# Mutating an antibody Fv against the helical face of diphthine synthase

The surface covered by the binder was a helical face of diphthine synthase (DPH5) from Nitrososphaerota, where acidic and amide side chains lay among leucines and aromatic rings. The binder was an antibody Fv with a heavy chain (HC) and a light chain (LC), each numbered sequentially rather than by an antibody scheme. All structures and binding effects were computed, and none was measured.

Target sequence, possibly a single domain of the protein: MHFTESDAINVLTKCLDKPSDNSSKIKNISVQMIEKYVPMVRKALEDIRPLYNDSKEFQEVFENAELYINDAENFLKQGKDETAVLSIGYADGLVDALRIAKGIDPKM

Starting Fv: VH: QVQLQQPGAELVKPGASVKLSCKASGYTLIRHQLNWVKQRPGQGLEWIGNIRVPLGLINYNEKFKRKATLTVDTSSSTAYMQLSSLTSDDSAVYYCVRIHPSYTGEDYWGQGTLVTVSA VL: DIVMTQAAPSVSVTPGESVSISCRSSKSLVTLGSVTYLYWFLQRPGQSPQLLIYRVSDRFSGVPDRFSGSGSGTAFTLRISRVEAEDVGVYYCLQTNYYPSTFGAGTKLELK

Folding the sequences together gives this model.
């Protein structure tokens, strides 16, 4: 799973540069991104969790990632597409950090 | 250890505003969402809204978006809810709460602040 | 808004016996790849609510194992075995999968 930097930049650029023309396109992109990346980010989070079973200090990172994943879906339903993208991007960043800390290459 | 500390009571006049505080001890406020919940005497619980920290993202229940304003001061680990244009319908206990638990097993509901609106 | 329905406003149980409290959501709490954020709280008289169960079935630290949660989709259950006097109070379910987060109306547990 990878929510790429290019994906986030592309969505934000379209929202900021041409908001009236981009509202329908950004909505579709954000929905597609959330539907694609939510299960991928959650799977990656759960796949890495056993490597941290004895690391209580990292459990708040897992909790935070879970909450931001859920928030991304909720912000999308509120029509807050940019906030939804930021939330899933933050969660993906937390997962990537956990993977990097265990020597797992965050590919995309 | 996480604790959410709220003042016990506020007596306010109709039409005024009140700013309720919720002081978090420990390290969790800066990494988690903080929720506010209303409970009128003898009645159930209503979710008012939350604020996500550190991004500062706020979500309101539509019922309260013209009544409540949520803020956080991360330097003092204190969240605030301002209630405006108070009426007797606003008389209730207001809780701050971290709904999803951490692994540390600490208190996650504030003690609640009883707001009484009377002339 | 998701309506959380606790059909029984109260239940009475003989101490030592078991009881189940139900909670139904007006919409499935299962989304693409997401966790079901369904919680159970107990509010004893004169106290703030306390967490019992999160994520449908995960028991919060310090909660006795006679409390258990189950369910999926739209139907959820809190089971309390060997009910004790300290279990008296109002039980609320809460969902946070969808904004606004919504509570059930509560189910009051009374001893016979």
């Amino acid at each position: 799973m990878h929510f790429t930097e290019s994906d986030a930049i592309n969505v934000l650029t379209k929202c900021l540069d041409k908001p009236s023309d981009n509202s329908s396109k950004i909505k579709n992109i954000s929905v597609q991104m959330i539907e694609k990346y939510v299960p991928m980010v959650r799977k990656a989070l759960e796949d890495i969790r056993p490597l941290y079973n004895d690391s209580k200090e990292f459990q708040e990172v897992f909790e935070n990632a879970e909450l931001y994943i859920n928030d991304a879906e909720n912000f999308l339903k509120q029509g807050k597409d940019e906030t939804a993208v930021l939330s899933i991007g933050y969660a993906d960043g937390l997962v990537d950090a956990l993977r990097i800390a265990k020597g797992i290459d965050p590919k995309m | 250890q996480v604790q959410l500390q709220q003042p016990g009571a506020e007596l306010v006049k109709p039409g005024a505003s009140v700013k309720l505080s919720c002081k978090a001890s420990g390290y969790t406020l800066i990494r988690h969402q903080l929720n506010w919940v209303k409970q009128r005497p003898g009645q159930g619980l209503e979710w008012i809204g939350n604020i996500r920290v550190p991004l500062g993202l706020i979500n309101y229940n539509e019922k309260f978006k013209r009544k409540a304003t949520l803020t956080v001061d991360t330097s003092s680990s204190t969240a605030y809810m301002q209630l405006s244009s108070l009426t007797s319908d606003d008389s209730a206990v207001y809780y701050c709460v971290r709904i999803h638990p951490s692994y540390t097993g600490e208190d996650y509901w504030g003690q609640g602040t009883l707001v009484t609106v009377s002339a | 808004d998701i309506v959380m329905t606790q059909a029984a406003p109260s239940v009475s149980v003989t101490p030592g016996e078991s009881v189940s409290i139900s909670c139904r959501s007006s919409k499935s709490l299962v989304t693409l790849g997401s966790v079901t954020y369904l919680y159970w709280f107990l509010q004893r008289p004169g106290q703030s609510p306390q967490l019992l169960i999160y994520r449908v079935s995960d028991r919060f630290s310090g909660v006795p194992d006679r409390f258990s949660g189950s369910g999926s989709g739209t139907a959820f259950t809190l089971r309390i075995s060997r009910v004790e006097a300290e279990d008296v109070g109002v039980y609320y379910c809460l969902q946070t999968n969808y904004y606004p987060s919504t509570f059930g109306a509560g189910t009051k547990l009374e001893l016979k």

In the starting model, CDR-H2 lay against target L67, Y68, D71, F75, T83 and Y90. CDR-H1 and CDR-H3 met the region around target E60 and E63, while the LC loops followed target E66, N70, E73 and N74 and reached E35 and R42 on another helix. Each trial mutated the best design so far, termed the incumbent.

## Trial 1: HC N59T

HC N59T was best described as neutral for predicted binding. The CDR-H2 asparagine had only grazed target F75, Q78 and K80, and threonine grazed F75 and Q78. Contacts appeared elsewhere, including a hydrogen bond from HC H32 to target N64, but the exchange of small polar residues at the margin did not displace the incumbent.

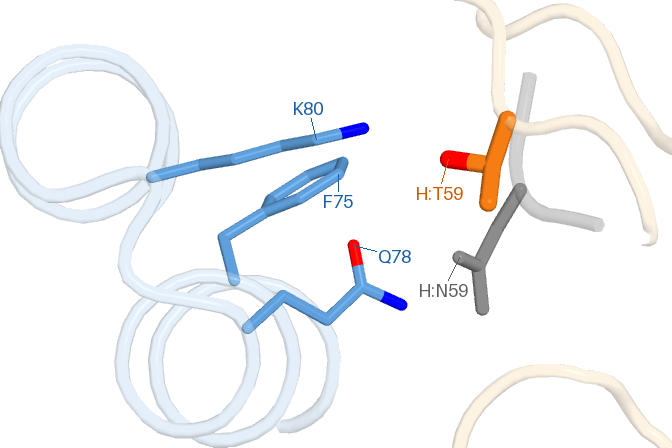
HC N59T with target F75, Q78 and K80; in the close-ups, the old side chain is gray, the new one orange and the target's residues blue. Only one of the repeated predictions is pictured each time, with dashes for its possible hydrogen bonds; the description keeps to bonds found in a majority of the models.

## Trial 2: HC P54G/N59H

HC P54G/N59H probably made no difference to modelled binding. In CDR-H2, proline had lightly brushed target Y68 and Y90, whereas glycine formed a backbone hydrogen bond to Y68. Histidine remained as loosely associated with target F75, Q78 and K80 as asparagine had been. The new bond may have been offset by greater loop flexibility, although the two mutations were not tested separately.

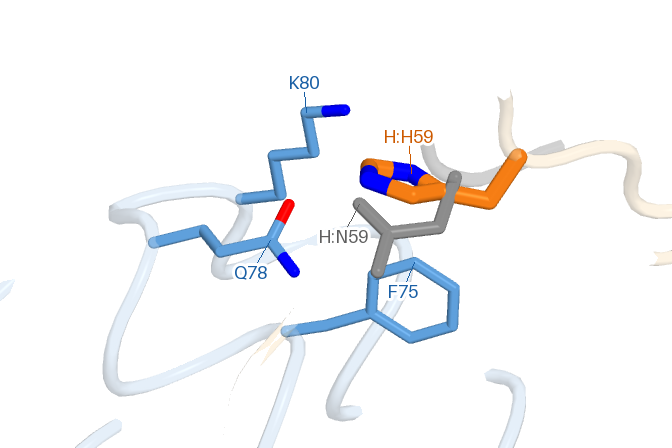
HC N59H with target F75, Q78 and K80.

## Trial 3: LC G33P

In the LC G33P variant, predicted recognition of the target was intact. The CDR-L1 glycine had skirted target P39 and R42, and proline packed instead against E46 and E66. However, LC L32 lost target E35, LC V35 lost target R42, and HC R98 lost its salt bridge to target E63. With some packing gained by the HC, the result resembled a trade of contacts.

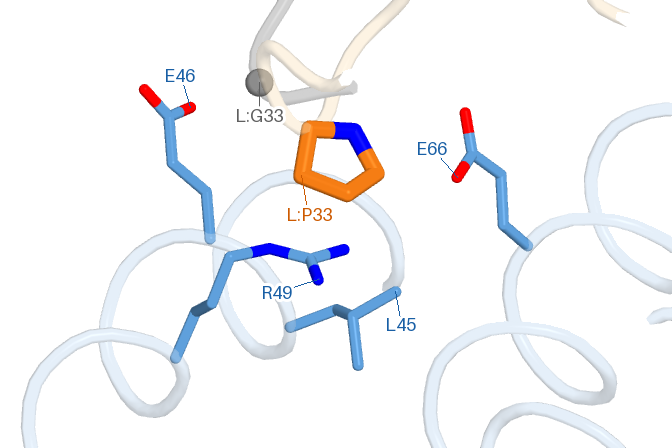
LC G33P with target L45, E46, R49 and E66, the old binder superimposed on the new pose.

## Trial 4: LC Y37A

The predicted affinity of LC Y37A probably stayed level with the incumbent's. The CDR-L1 tyrosine had rested against target N70, and alanine kept no consistent contact. That so large a truncation was tolerated suggested that this ring contributed little to the starting interface.

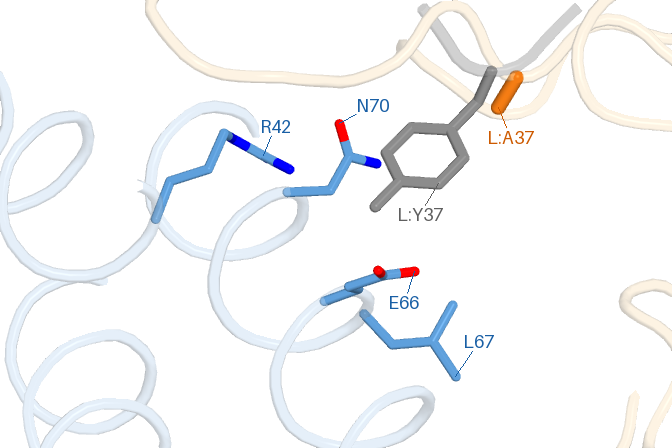
LC Y37A with target R42, E66, L67 and N70.

## Trial 5: LC L32I

The computed verdict on LC L32I was neutral for binding. Leucine in CDR-L1 had packed against target E35, and its β-branched isomer leaned on target E73 instead. Either way, an aliphatic side chain met a glutamate, which offers little nonpolar surface beyond its methylenes, so the exchange was plausibly an even one.

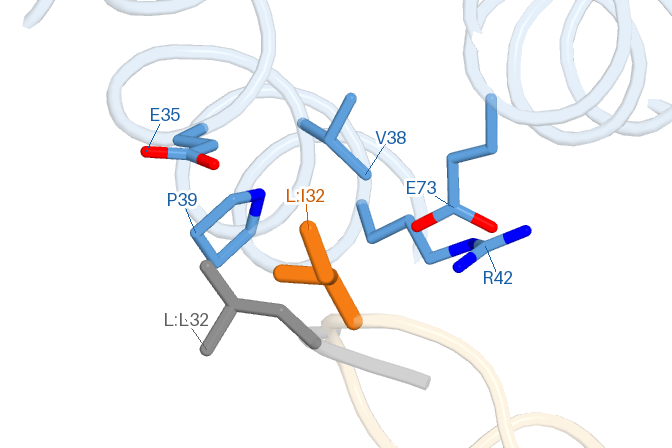
LC L32I with target E35, V38, P39, R42 and E73.

## Trial 6: LC Y99Q

Where LC Y99Q was made, predicted affinity was preserved. The CDR-L3 tyrosine had hydrogen-bonded to target D71 and had met target N74 through both packing and a backbone hydrogen bond. Glutamine retained only the packing. The lost bonds evidently counted for little, perhaps because water could satisfy the same polar groups.

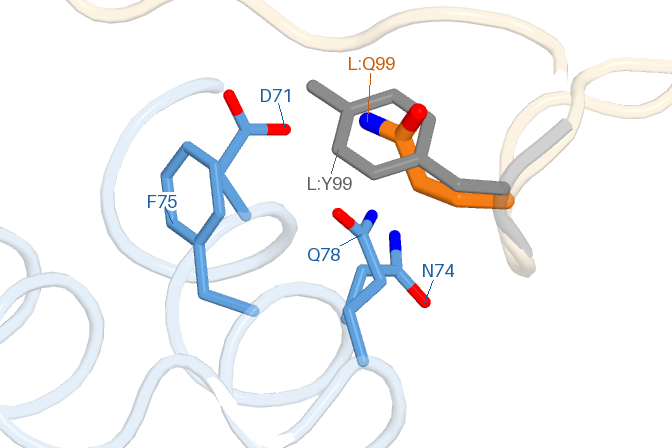
LC Y99Q with target D71, N74, F75 and Q78.

## Trial 7: HC S102K

HC S102K could be called neutral for predicted binding. The CDR-H3 serine had made only glancing contact with target E60 and E63, while lysine formed a salt bridge with E60. Elsewhere, HC H100 gained packing on target E63 and HC R52 lost packing on target D71. The charges were complementary, but desolvating and ordering a flexible lysine may have cost what the ion pair returned.

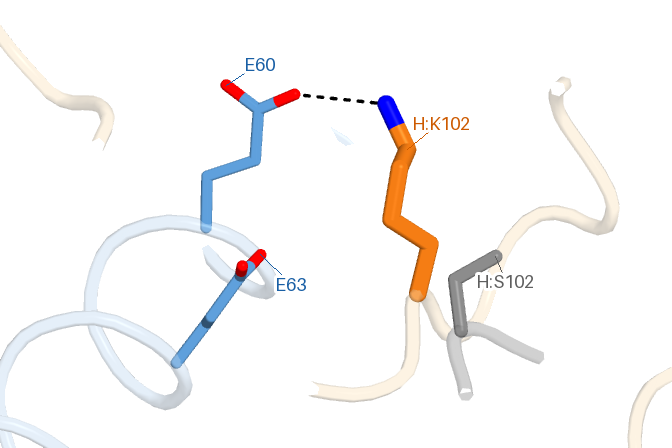
HC S102K with target E60 and E63.

## Trial 8: HC R52N/S102F

HC R52N/S102F probably impaired binding in the model. The CDR-H2 arginine had lain across target L67, Y68 and D71 and formed a salt bridge with D71, whereas the serine had only skimmed E60 and E63. The variant could not be placed reliably, so its contacts were unknown. Asparagine lacks arginine's reach and charge, but a phenyl ring beside glutamates could also have contributed. The pair was discarded.

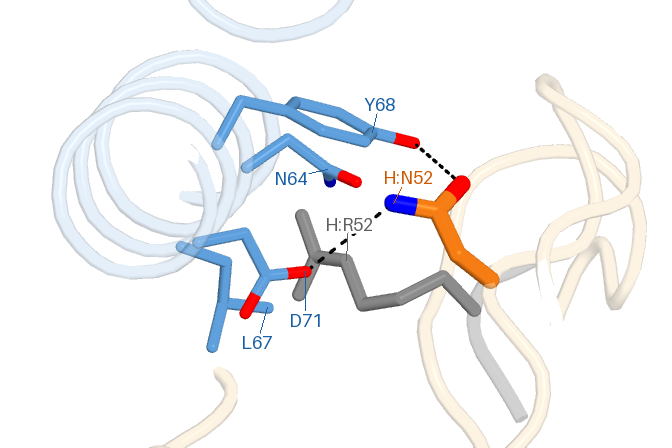
HC R52N with target N64, L67, Y68 and D71.

## Trial 9: HC R52W

In the HC R52W variant, predicted recognition of the target was poorer. Again no dependable pose emerged, and this time the arginine alone had been replaced. Tryptophan offers ample nonpolar surface but is rigid and cannot form a salt bridge with target D71. Both trials at this position were consistent with a need for a long, flexible side chain that lies along target L67 and Y68 and ends in a positive charge.

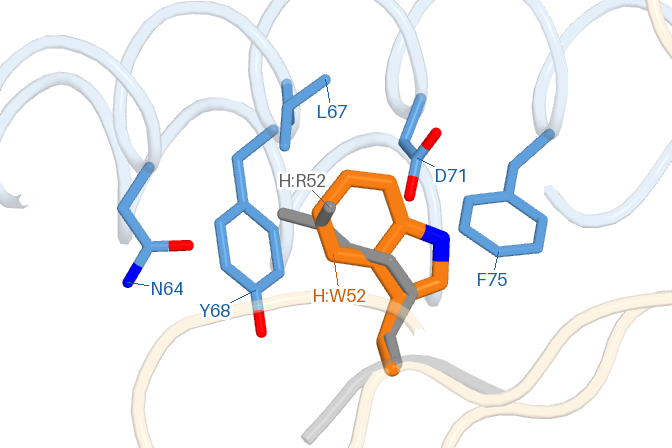
HC R52W with target N64, L67, Y68, D71 and F75, the variant superimposed on the earlier design's pose.

## Trial 10: HC L57G with LC Y99F

The predicted affinity of HC L57G with LC Y99F probably sank below the incumbent's. The CDR-H2 leucine had packed against target F75 and T83, and the tyrosine had engaged target D71 and N74. No trustworthy pose was obtained. Since glutamine had been tolerated in place of the tyrosine without bonding to D71, removal of the leucine's hydrophobic side chain was the likelier cause, though it was never tested alone.

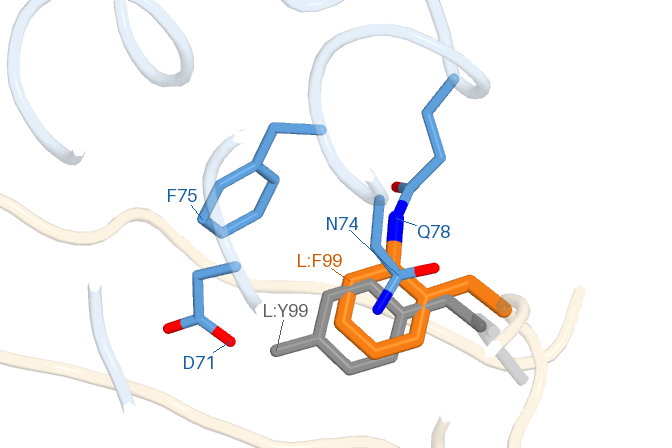
LC Y99F with target D71, N74, F75 and Q78.

## Trial 11: HC R98Q

HC R98Q was classed as neutral for predicted binding. At the base of CDR-H3, arginine had formed a salt bridge with target E63, and glutamine held no persistent contact. Unlike HC R52, this arginine had supplied an ion pair without accompanying packing, which may explain why it was dispensable.

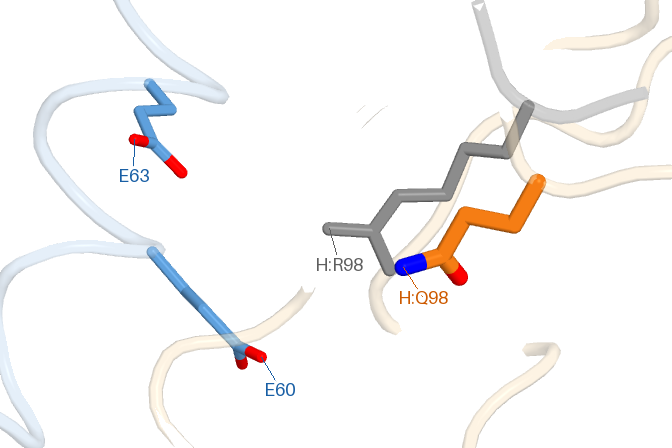
HC R98Q with target E60 and E63.

## Trial 12: LC L32V

With LC L32V, the binder's expected affinity was maintained. The shorter valine gave up leucine's packing on target E35 and only brushed R42. Contacts shifted elsewhere: LC Y37 gained target L67, for example, while LC V35 lost target R42 and LC Y98 lost target K77. Together with the isoleucine result, this suggested little preference among these aliphatic shapes.

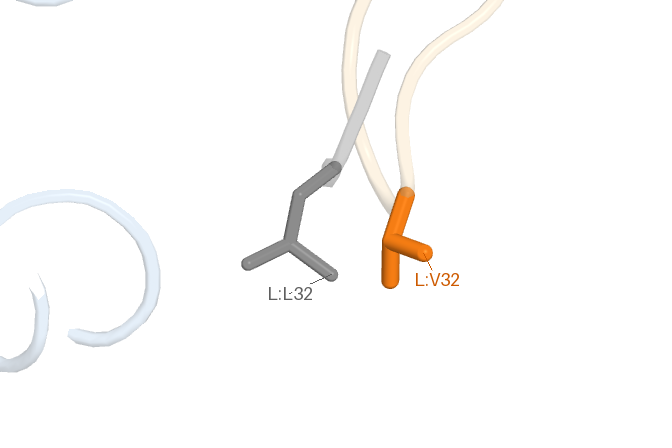
LC L32V, the old binder superimposed on the new pose, with no target residue near enough to be drawn.

## Trial 13: HC Y103I

HC Y103I was fairly described as neutral for modelled binding. The CDR-H3 tyrosine had packed against target K56 and Q59, and isoleucine kept only Q59, while HC H100 gained packing on target E63. This polar edge of the site apparently had no particular need for an aromatic ring.

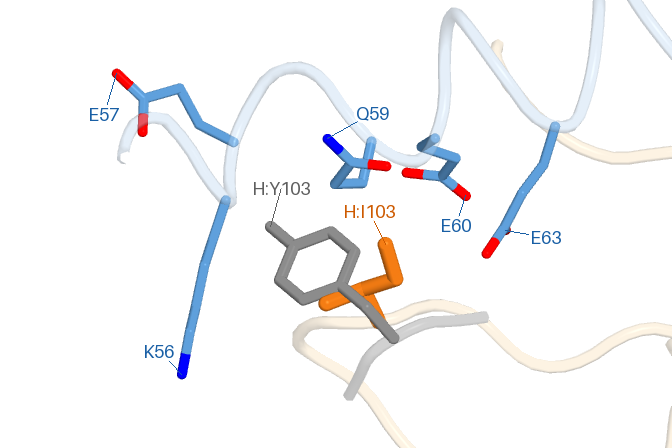
HC Y103I with target K56, E57, Q59, E60 and E63.

## Trial 14: HC S102N

HC S102N probably left predicted binding unchanged. Serine had been in marginal contact with target E60 and E63, and asparagine remained just within reach of E63. Serine, lysine and asparagine had thus fared alike, as might be expected of a largely solvated position. The starting design remained the incumbent.

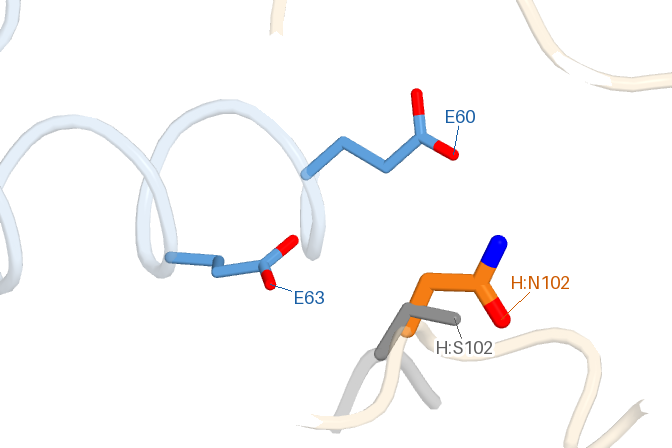
HC S102N with target E60 and E63.

## Trial 15: LC Y99W

In the LC Y99W variant, predicted recognition of the target was better. Tryptophan gave up tyrosine's hydrogen bond to target D71 but kept the backbone bond to N74, and its packing spread from N74 to include D71, F75 and Q78. The glutamine variant had already suggested that the D71 bond was expendable, so the gain plausibly came from the broader indole covering more of the helix, including the F75 ring. This variant became the incumbent.

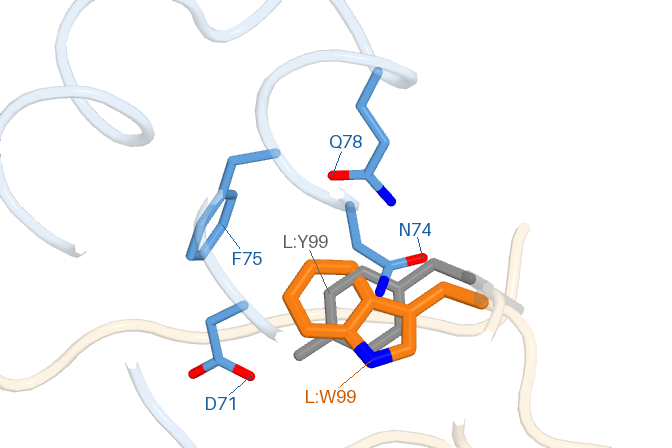
LC Y99W with target D71, N74, F75 and Q78.

## Trial 16: HC P101I

The predicted affinity of HC P101I probably rose far above that of the LC Y99W incumbent. The CDR-H3 proline had scarcely reached target E63, whereas isoleucine packed against target L67. LC Y37 also gained a hydrogen bond to target E66, although LC T31 lost its bond to target E73 and LC L32 its backbone bond to target R42.

Burying a branched hydrocarbon against a leucine offered a likely explanation, since it shields nonpolar surface on both partners. Removing proline's backbone constraint may also have helped the loop settle. The mutation was carried forward with LC Y99W.

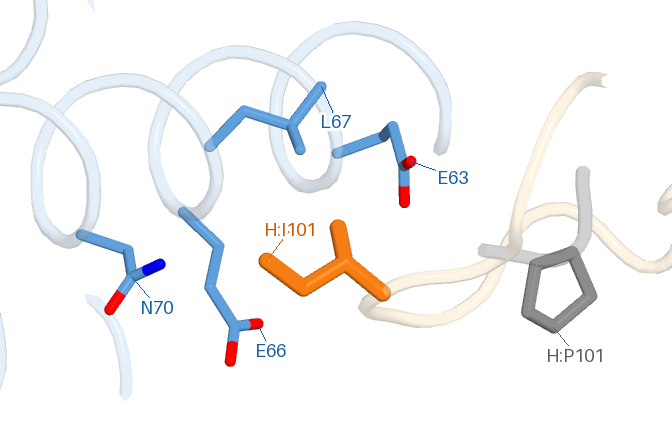
HC P101I with target E63, E66, L67 and N70, the old binder superimposed on the new pose.

## Trial 17: HC T104K

The computed verdict on HC T104K was neutral for binding. In the incumbent, this CDR-H3 threonine had packed against target E63, but lysine found no stable partner despite the acidic surface nearby. HC H100 and I101 picked up contacts with target E63, and HC R98 formed a salt bridge with target E60, possibly compensating for the loss. The threonine was retained.

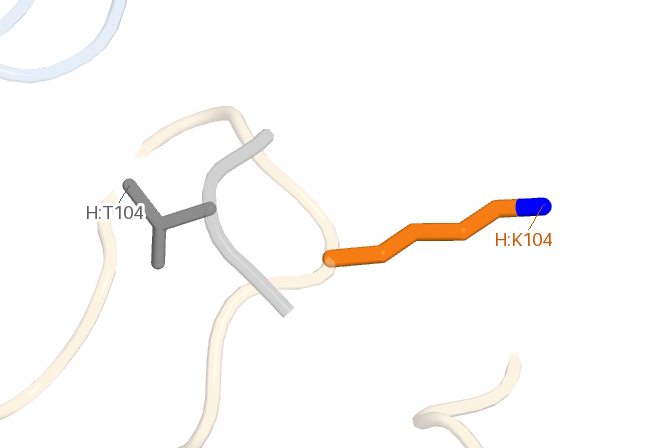
HC T104K, the old binder superimposed on the new pose, with no target residue near enough to be drawn.

## Trial 18: HC H32N with LC N97S

Where HC H32N and LC N97S were made together, predicted affinity climbed. The CDR-H1 histidine had packed against and hydrogen-bonded to target E60, whereas asparagine only grazed E60 and N64. In CDR-L3, serine kept asparagine's backbone hydrogen bond to target N74 and added one to N70.

Elsewhere, HC P54 gained packing on target Y90, HC I101 a backbone bond to target E63, and HC S102 a hydrogen bond to target E66. The smaller side chains may have let the loops seat more closely, but neither mutation could be credited separately. Both were kept.

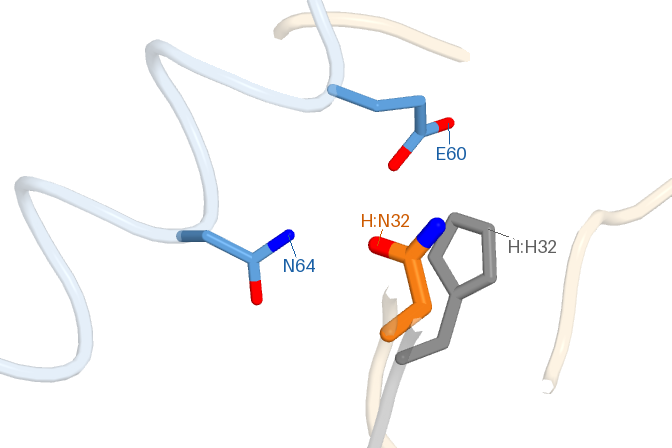
HC H32N with target E60 and N64.

## The final design

The best design overall carried HC H32N/P101I and LC N97S/Y99W. Its predicted binding was far better than that of the starting Fv, and its interface was modelled with confidence.

Final Fv: VH: QVQLQQPGAELVKPGASVKLSCKASGYTLIRNQLNWVKQRPGQGLEWIGNIRVPLGLINYNEKFKRKATLTVDTSSSTAYMQLSSLTSDDSAVYYCVRIHISYTGEDYWGQGTLVTVSA VL: DIVMTQAAPSVSVTPGESVSISCRSSKSLVTLGSVTYLYWFLQRPGQSPQLLIYRVSDRFSGVPDRFSGSGSGTAFTLRISRVEAEDVGVYYCLQTSYWPSTFGAGTKLELK

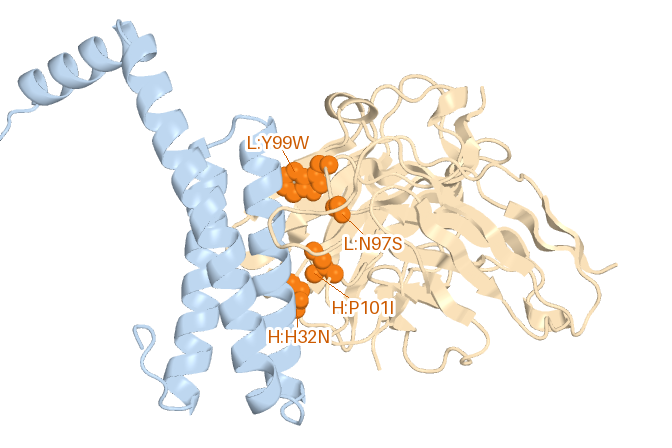
The whole final complex, with the target in pale blue, the binder in pale orange and side chains that differ from the start as orange spheres.

## What the predictions favored on this surface

The predictions favored covering the stretch from target L67 to F75 with well-fitted nonpolar surface. This meant a branched hydrophobic residue at HC 101 against target L67, a broad aromatic ring at LC 99 over target D71, N74, F75 and Q78, and arginine at HC 52 to pack along target L67 and Y68 while pairing with D71. Leucine at HC 57, against target F75 and T83, appeared worth preserving, although the evidence came from a double mutant. The smaller polar residues at HC 32 and LC 97 were favored as a pair, with the CDR-L3 backbone bonded to target N70 and N74.

The changes to avoid were replacing HC R52 with a neutral residue, whether short or bulky, and probably stripping away the HC L57 side chain. Adding lysine or removing an ion pair near target E60 and E63 made little predicted difference, as did the single substitutions at HC 59, HC 103 and in CDR-L1. Although the surface was rich in glutamates, the models rewarded close packing on its hydrophobic residues more than added positive charge.